Designing a minibinder for a Paenibacillus stress-response A/B barrel domain-containing protein

Target sequence: MVEHLVLFKLKETTTSDQRAEIVETLYTLASIEGIVEFSAGVNHSEEGKSNGFEVGMRIAFRDREALDAYLPSGQHQTTIGKIREHFADVIVLDYTH

Starting binder sequence: QIEEIELEIREIEFIDEEGREWILNIAAVRIKIGKNVRLRVFVTAKVRGKEIDEEELNERAEELFRELLEKYGEEEVLEKFEEEAKKLVKELAQ

Modelled complex:
């Protein structure tokens, strides 16, 4: 199983309503083939270690081939394209277990 | 803001009456924002390994889901949608 973890830092102009819309939009990704588990949400950590990242997304793919098909997929590119204007930075971490 | 999100993912494999192999992936999302609850559905489909047009499928699936939600309610809508979605994707493949 391959875990695809993504953290989003949003522009300071992004409102809380827009942040909620971003999370809702990310859920459109969950119908992409090869996804076993999906979640996304607004960061509520109080540890002081978030470095300004406000939204997290976790995708569990059944295998590496599913991740590799997801990355260039039209649905992935279209979905990210709807919300990319709000991004200030993105961190990606992929690992297999 | 978003207080709760519930997600169900379904993968449905079937063979239609013409012997075509189908794979449907359905994501049903329940989102609670304040007092309001939104139910959304997202679908991808392949027939013989080829994707059905995502834009048309999603437009038709959303309309179908809304109709079934009104008719059957929140508790039954996903089960009814799974049954009717098979018919919808076969129509789009013609």

All structures and outcomes here are computed predictions, not experimental measurements.

1. How is the mutant with binder changes I2M and R40Q expected to bind relative to its parent, the best design so far? Result: Likely much more weakly. In a binder loop, I2 rests against target A20 and V23, and methionine trades V23 for E24. On strand 3, neutral Q40 gives up arginine's salt bridge to target E24 and finds no lasting replacement. Either loss could contribute.

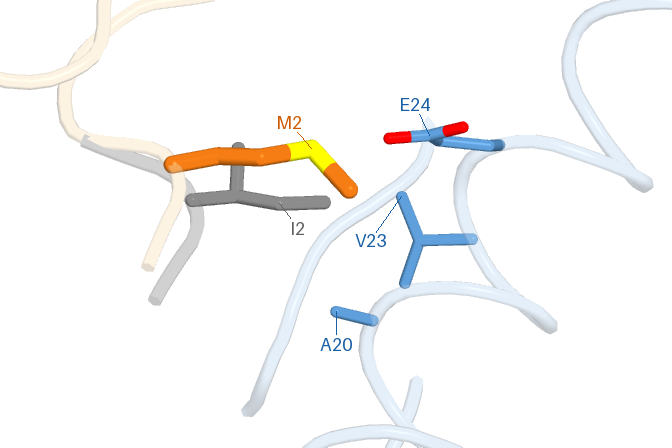
I2M beside target A20, V23 and E24, with the old side chain in gray, the new one in orange and target residues in blue. The close-ups each come from a single predicted structure, whose polar contacts are dashed; the text goes by what most predictions agree on, which may be fewer bonds.

2. Would I23M with F42I leave binding unaffected? Result: No, predicted binding drops. Position 23 on strand 2 only grazes target E33 with either side chain. On strand 3, F42 lies against Y27 and T28 of a target helix, whereas isoleucine touches T28 and S31 and leaves Y27. Losing the contact between aromatic rings is the likelier cause.

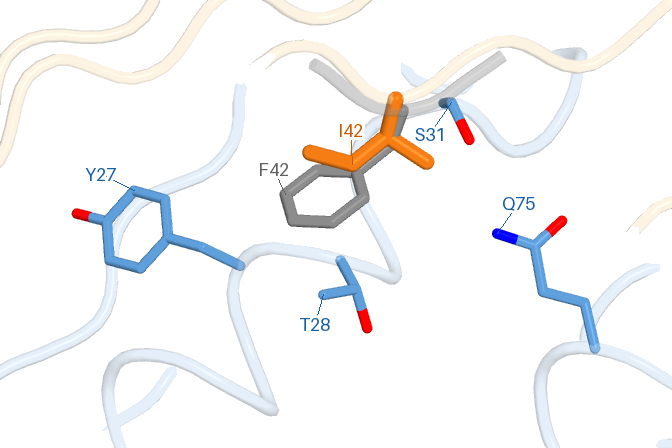
F42I with target Y27, T28, S31 and Q75.

3. Should I31A with R40T be avoided? Result: Yes, modelled binding drops. A31 on strand 2 still touches target E24, but T40 cannot form a salt bridge and only brushes E24 and T28. The binder shifts, gaining contacts through I2, I9 and A27, while L7 leaves target Y27 and F38 and N25 leaves target E33. Shortening both side chains may loosen the hold around E24.

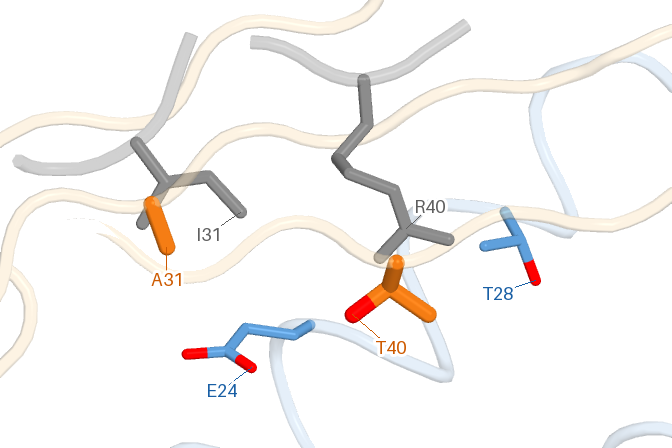
I31A and R40T with target E24 and T28.

4. What is the expected outcome of L7F with N25L? Result: Binding is likely severely impaired. In the parent, L7 on strand 1 fits against target Y27, A30 and F38, and N25 on strand 2 lies against target E33. The mutant has no reliably predicted placement, so its contacts are unknown. Phenylalanine may be too bulky here, and leucine may be a poor neighbour for a carboxylate.

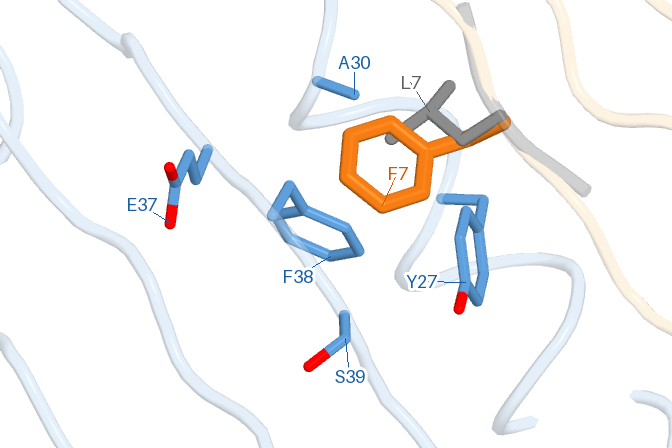
L7F laid onto the parent's pose, with target Y27, A30 and F38.

5. Would E11R with F42Y leave binding unchanged? Result: No, predicted binding rises, and this mutant becomes the parent. On strand 1, E11 places a negative charge near target E33. Arginine turns that repulsion into a salt bridge, although it also approaches positive target R62. Binder N25 now hydrogen bonds to E33, and binder K46 loses its salt bridge there. Y42 keeps phenylalanine's contacts with target Y27 and T28, so the charge reversal is the more plausible source of the gain.

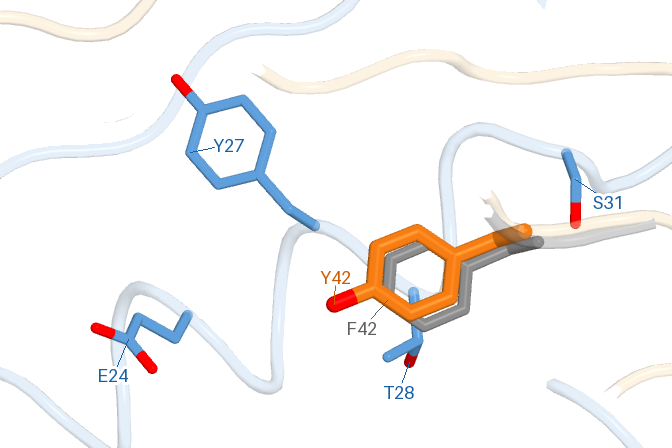
F42Y with target Y27, T28 and S31.

6. Should T44N with E54L be avoided? Result: No, the pair boosts predicted binding and is carried forward. On strand 3, T44 hydrogen bonds to the backbone of target S31. Asparagine stays against S31 but bonds to target Q75 instead. On helix 1, L54 keeps glutamate's contact with Q75 without the charge. Either change may help, and the gain comes even though binder R40 loses its salt bridge to target E24.

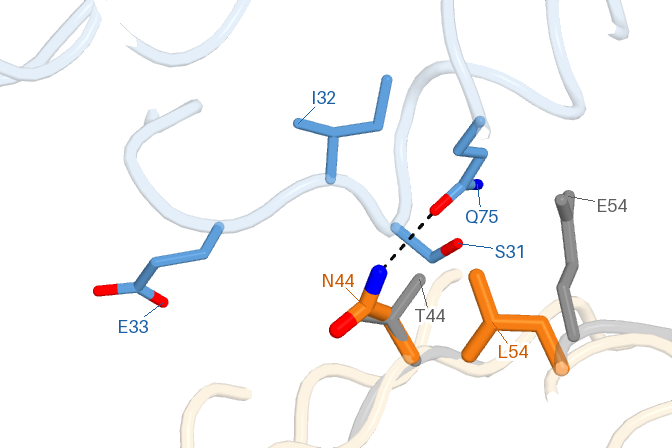
T44N and E54L with target S31, E33 and Q75.

7. How should N25S with N44H compare with the parent? Result: Binding is likely far weaker. Serine seems too short to keep N25's hydrogen bond to target E33 or its close contact with S31. H44 touches target S31 and I32 but loses the bond to Q75. The R40 salt bridge returns, apparently without making up for the lost hydrogen bonds.

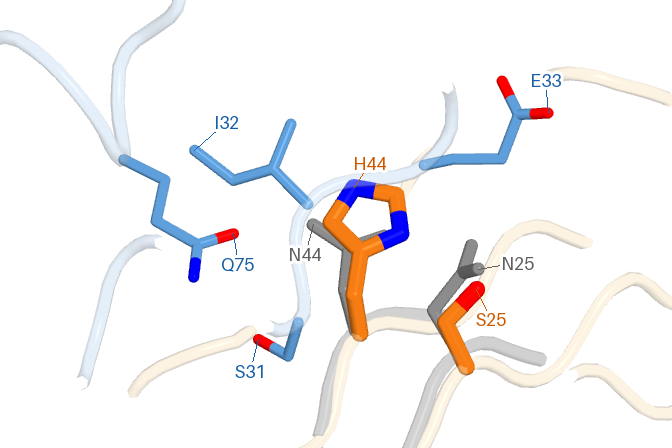
N44H and N25S with target S31, I32, E33 and Q75.

8. Is binding indifferent to N25Y with Y42N? Result: No, it is predicted to fall steeply. The changes remove the amide that bonds to target E33 and the ring that covers target Y27 and T28. No trustworthy bound arrangement emerges. Crowding at position 25 and lost packing at 42 are both possible explanations.

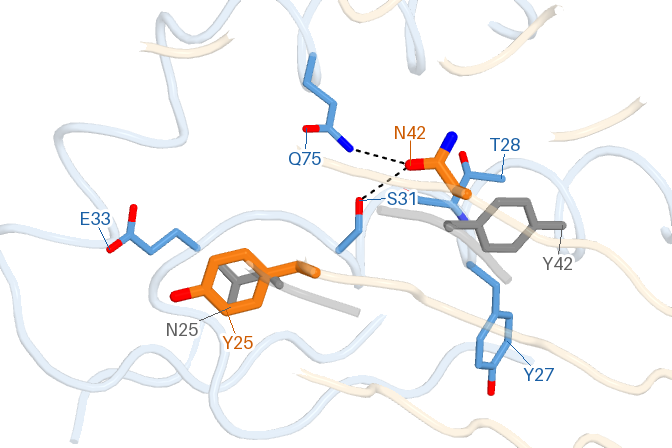
Y42N and N25Y with target Y27, T28, S31 and E33.

9. Is R11E with L54K a pair to avoid? Result: Yes, computed binding drops sharply. Glutamate at 11 replaces the salt bridge to target E33 with the original repulsion, and binder N25 loses its hydrogen bond to E33. K54 still touches target Q75, and N44 gains hydrogen bonds to target S31. This supports a positive charge at 11, though the lysine may share the blame.

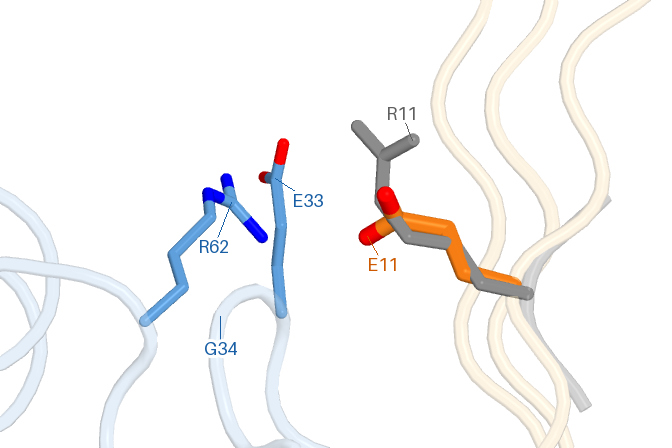
R11E with target E33, G34 and R62.

10. What is expected of I9F with Y42L? Result: Binding is likely greatly reduced. In the parent, I9 on strand 1 meets E37 on a target strand, and Y42 covers target Y27 and T28. The mutant cannot be placed on the target with confidence. Leucine may lack the flat face that suits position 42, or phenylalanine may crowd position 9.

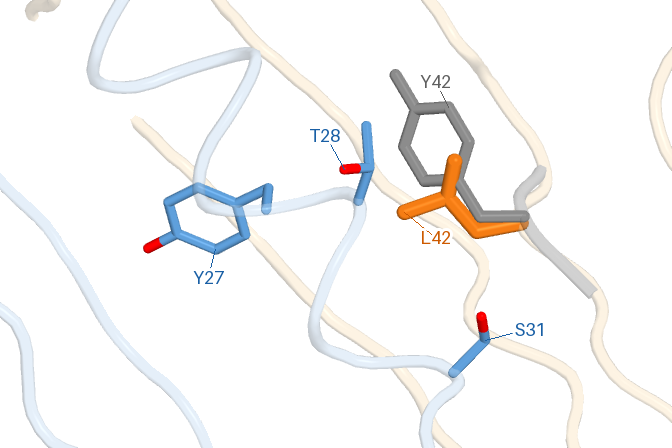
Y42L laid onto the parent's pose, with target Y27, T28 and S31.

11. Would L7G with L54V leave binding as it is? Result: No, a large drop is predicted. Glycine abandons L7's contacts with target Y27, A30 and F38, and binder I2 slips off target V23. V54 still touches target Q75. Glycine is the likelier culprit, since it offers no side chain and tends to destabilize strands.

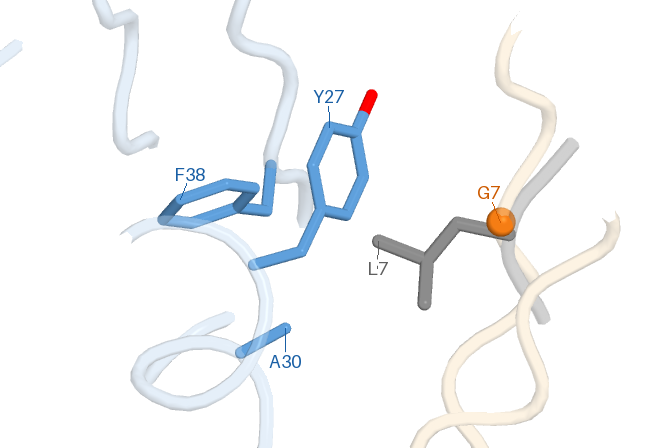
L7G with target Y27, A30 and F38.

12. Should I23L with N44D be avoided? Result: Yes, expected binding falls a long way. L23 only skims target E33, which I23 contacts in this parent. D44 bonds to the backbone of E33 instead of to target Q75, bringing a negative charge near an acidic residue. That charge and the lost bond may outweigh the restored R40 salt bridge and a new hydrogen bond from R11 to the backbone of target I35.

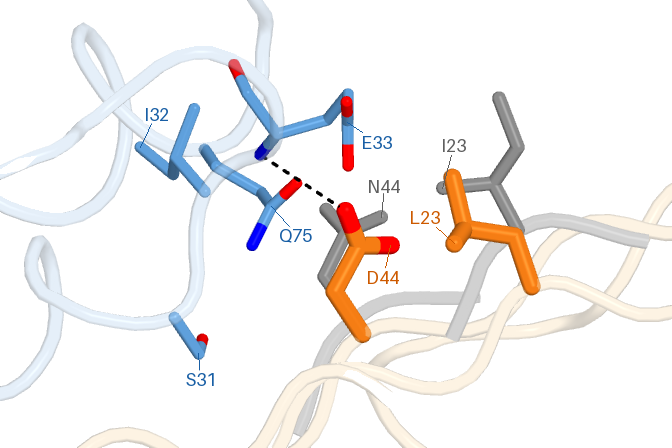
N44D and I23L with target S31, E33 and Q75.

13. How is E3D with L7A expected to fare? Result: Binding is likely improved, and this mutant becomes the parent. Position 3 on strand 1 has no persistent target contact with either residue. A7 keeps target Y27 while giving up A30 and F38. Binder I5 gains a backbone hydrogen bond with Y27, and R11 settles against target E33. A methyl group may let the strand sit closer while avoiding glycine's flexibility, though the two changes are not tested separately.

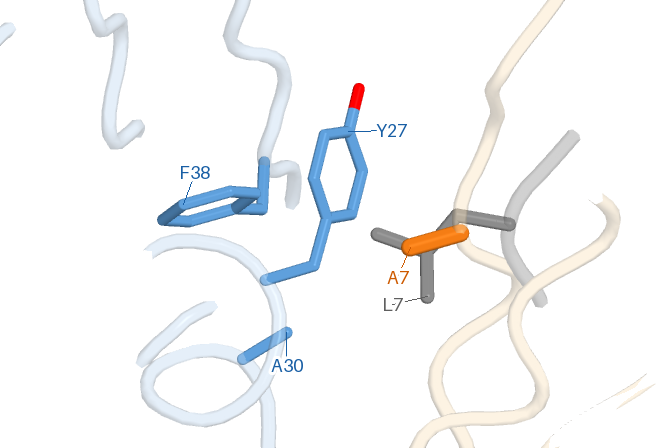
L7A with target Y27, A30 and F38.

14. Would Y42F with K46R leave binding unaffected? Result: Yes, predicted binding is essentially the same, and the parent is kept. Both rings at 42 lie against target Y27 and T28, and either basic residue at 46, on strand 3, only grazes target E33. The ring therefore seems to matter more than its hydroxyl, which also points toward E11R as the useful change in mutant 5.

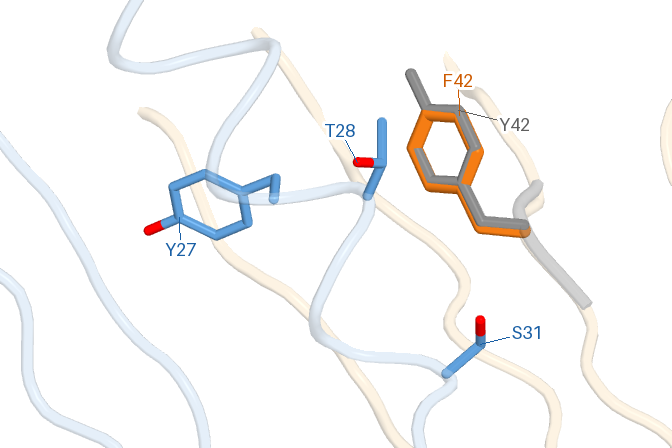
Y42F with target Y27, T28 and S31.

15. Should I5V with A7P be avoided? Result: Yes, modelled binding drops heavily. I5 on strand 1 touches target V23 and Y27 and makes the backbone hydrogen bond with Y27, whereas valine hardly reaches Y27. P7 contacts target Y27 and F38, but proline lacks a backbone NH and may distort the strand. The R40 salt bridge reappears without rescuing the mutant.

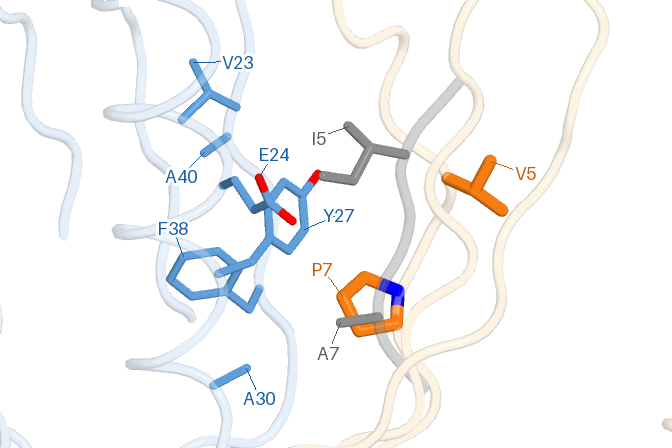
A7P and I5V with target V23, Y27 and F38.

16. What outcome is expected for A7N with N44A? Result: Binding is likely impaired. N7 keeps target Y27 and adds a hydrogen bond to the backbone of target F38, but binder I5 loses its backbone bond with Y27. A44 stays against target S31 and cannot bond to Q75. The new bond apparently fails to repay these losses.

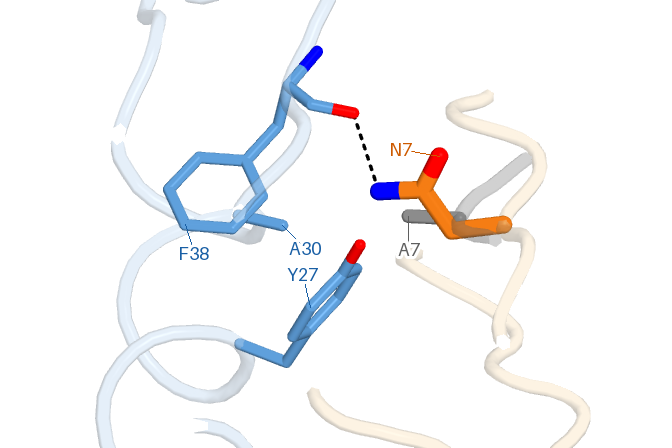
A7N with target Y27, A30 and F38.

17. Is binding insensitive to I5V with E6D? Result: No, it is predicted to drop. Position 6 on strand 1 only brushes target Y27 before and after. V5 touches Y27 but loses target V23 and the backbone hydrogen bond, suggesting that isoleucine's extra carbon helps seat the strand. The drop is smaller than in mutant 15, consistent with an added cost from proline there.

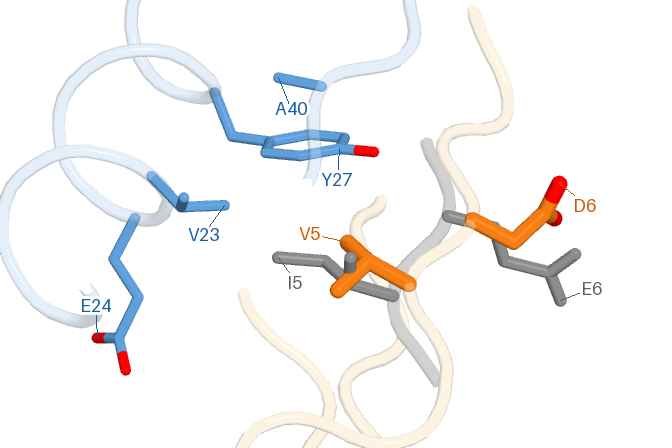
I5V and E6D with target V23 and Y27.

18. Should I9W with Y42S be avoided? Result: Yes, predicted binding is far weaker. I9 touches target A30 and E37, and tryptophan exchanges E37 for F38. S42 hydrogen bonds to target S31 and the backbone of T28 but leaves Y27. Binder I5 also loses its backbone bond, and R11 sits less closely against target E33. Small polar contacts seem a poor substitute for the ring, although tryptophan's bulk may also interfere.

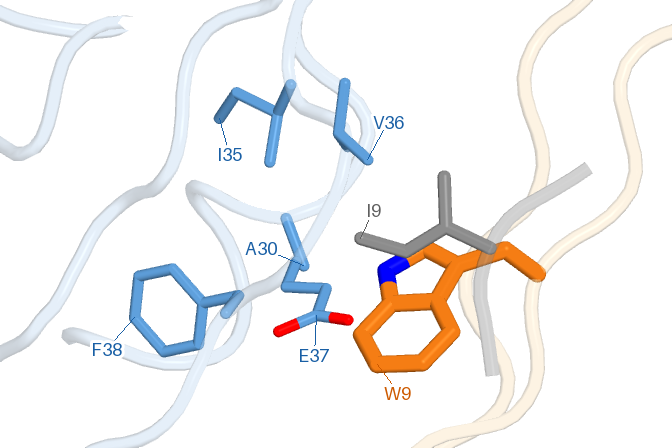
I9W with target A30, E37 and F38.

The best design overall is mutant 13, which carries E3D, L7A, E11R, F42Y, T44N and E54L. It has a confidently modelled interface and is predicted to bind far better than the starting design.

Final binder sequence: QIDEIEAEIRRIEFIDEEGREWILNIAAVRIKIGKNVRLRVYVNAKVRGKEIDLEELNERAEELFRELLEKYGEEEVLEKFEEEAKKLVKELAQ

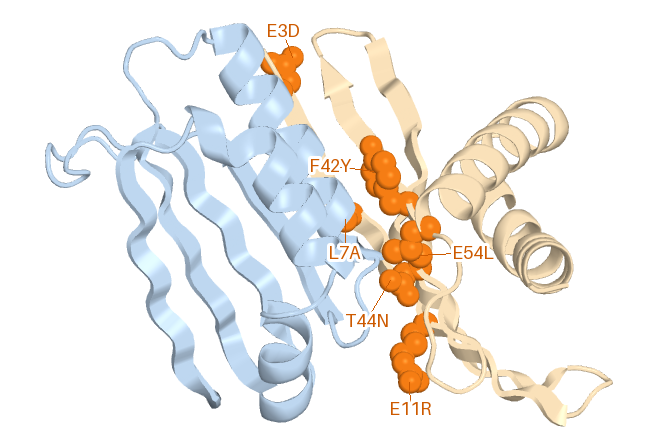
The final complex, with the target in pale blue, the binder in pale orange and side chains that differ from the start as orange spheres.

The predictions favor a binder sheet that surrounds target Y27 with closely fitting side chains: isoleucine at 5, alanine at 7, valine at 29 and tyrosine or phenylalanine at 42. Beside these, binder I9 meets target A30 and E37, and binder I31 and R38 hold target E24. The salt bridge from R40 appears dispensable in the later designs.

At the polar end of the site, the predictions favor arginine at 11 and asparagine at 25 for target E33, and asparagine at 44 with leucine at 54 for target Q75. They argue against acids at 11 or 44, non-aromatic residues at 42, valine at 5, large rings at 7, 9 or 25, and glycine or proline at 7. Because every mutant carries a pair of changes, these preferences are inferences, best supported where several mutants agree.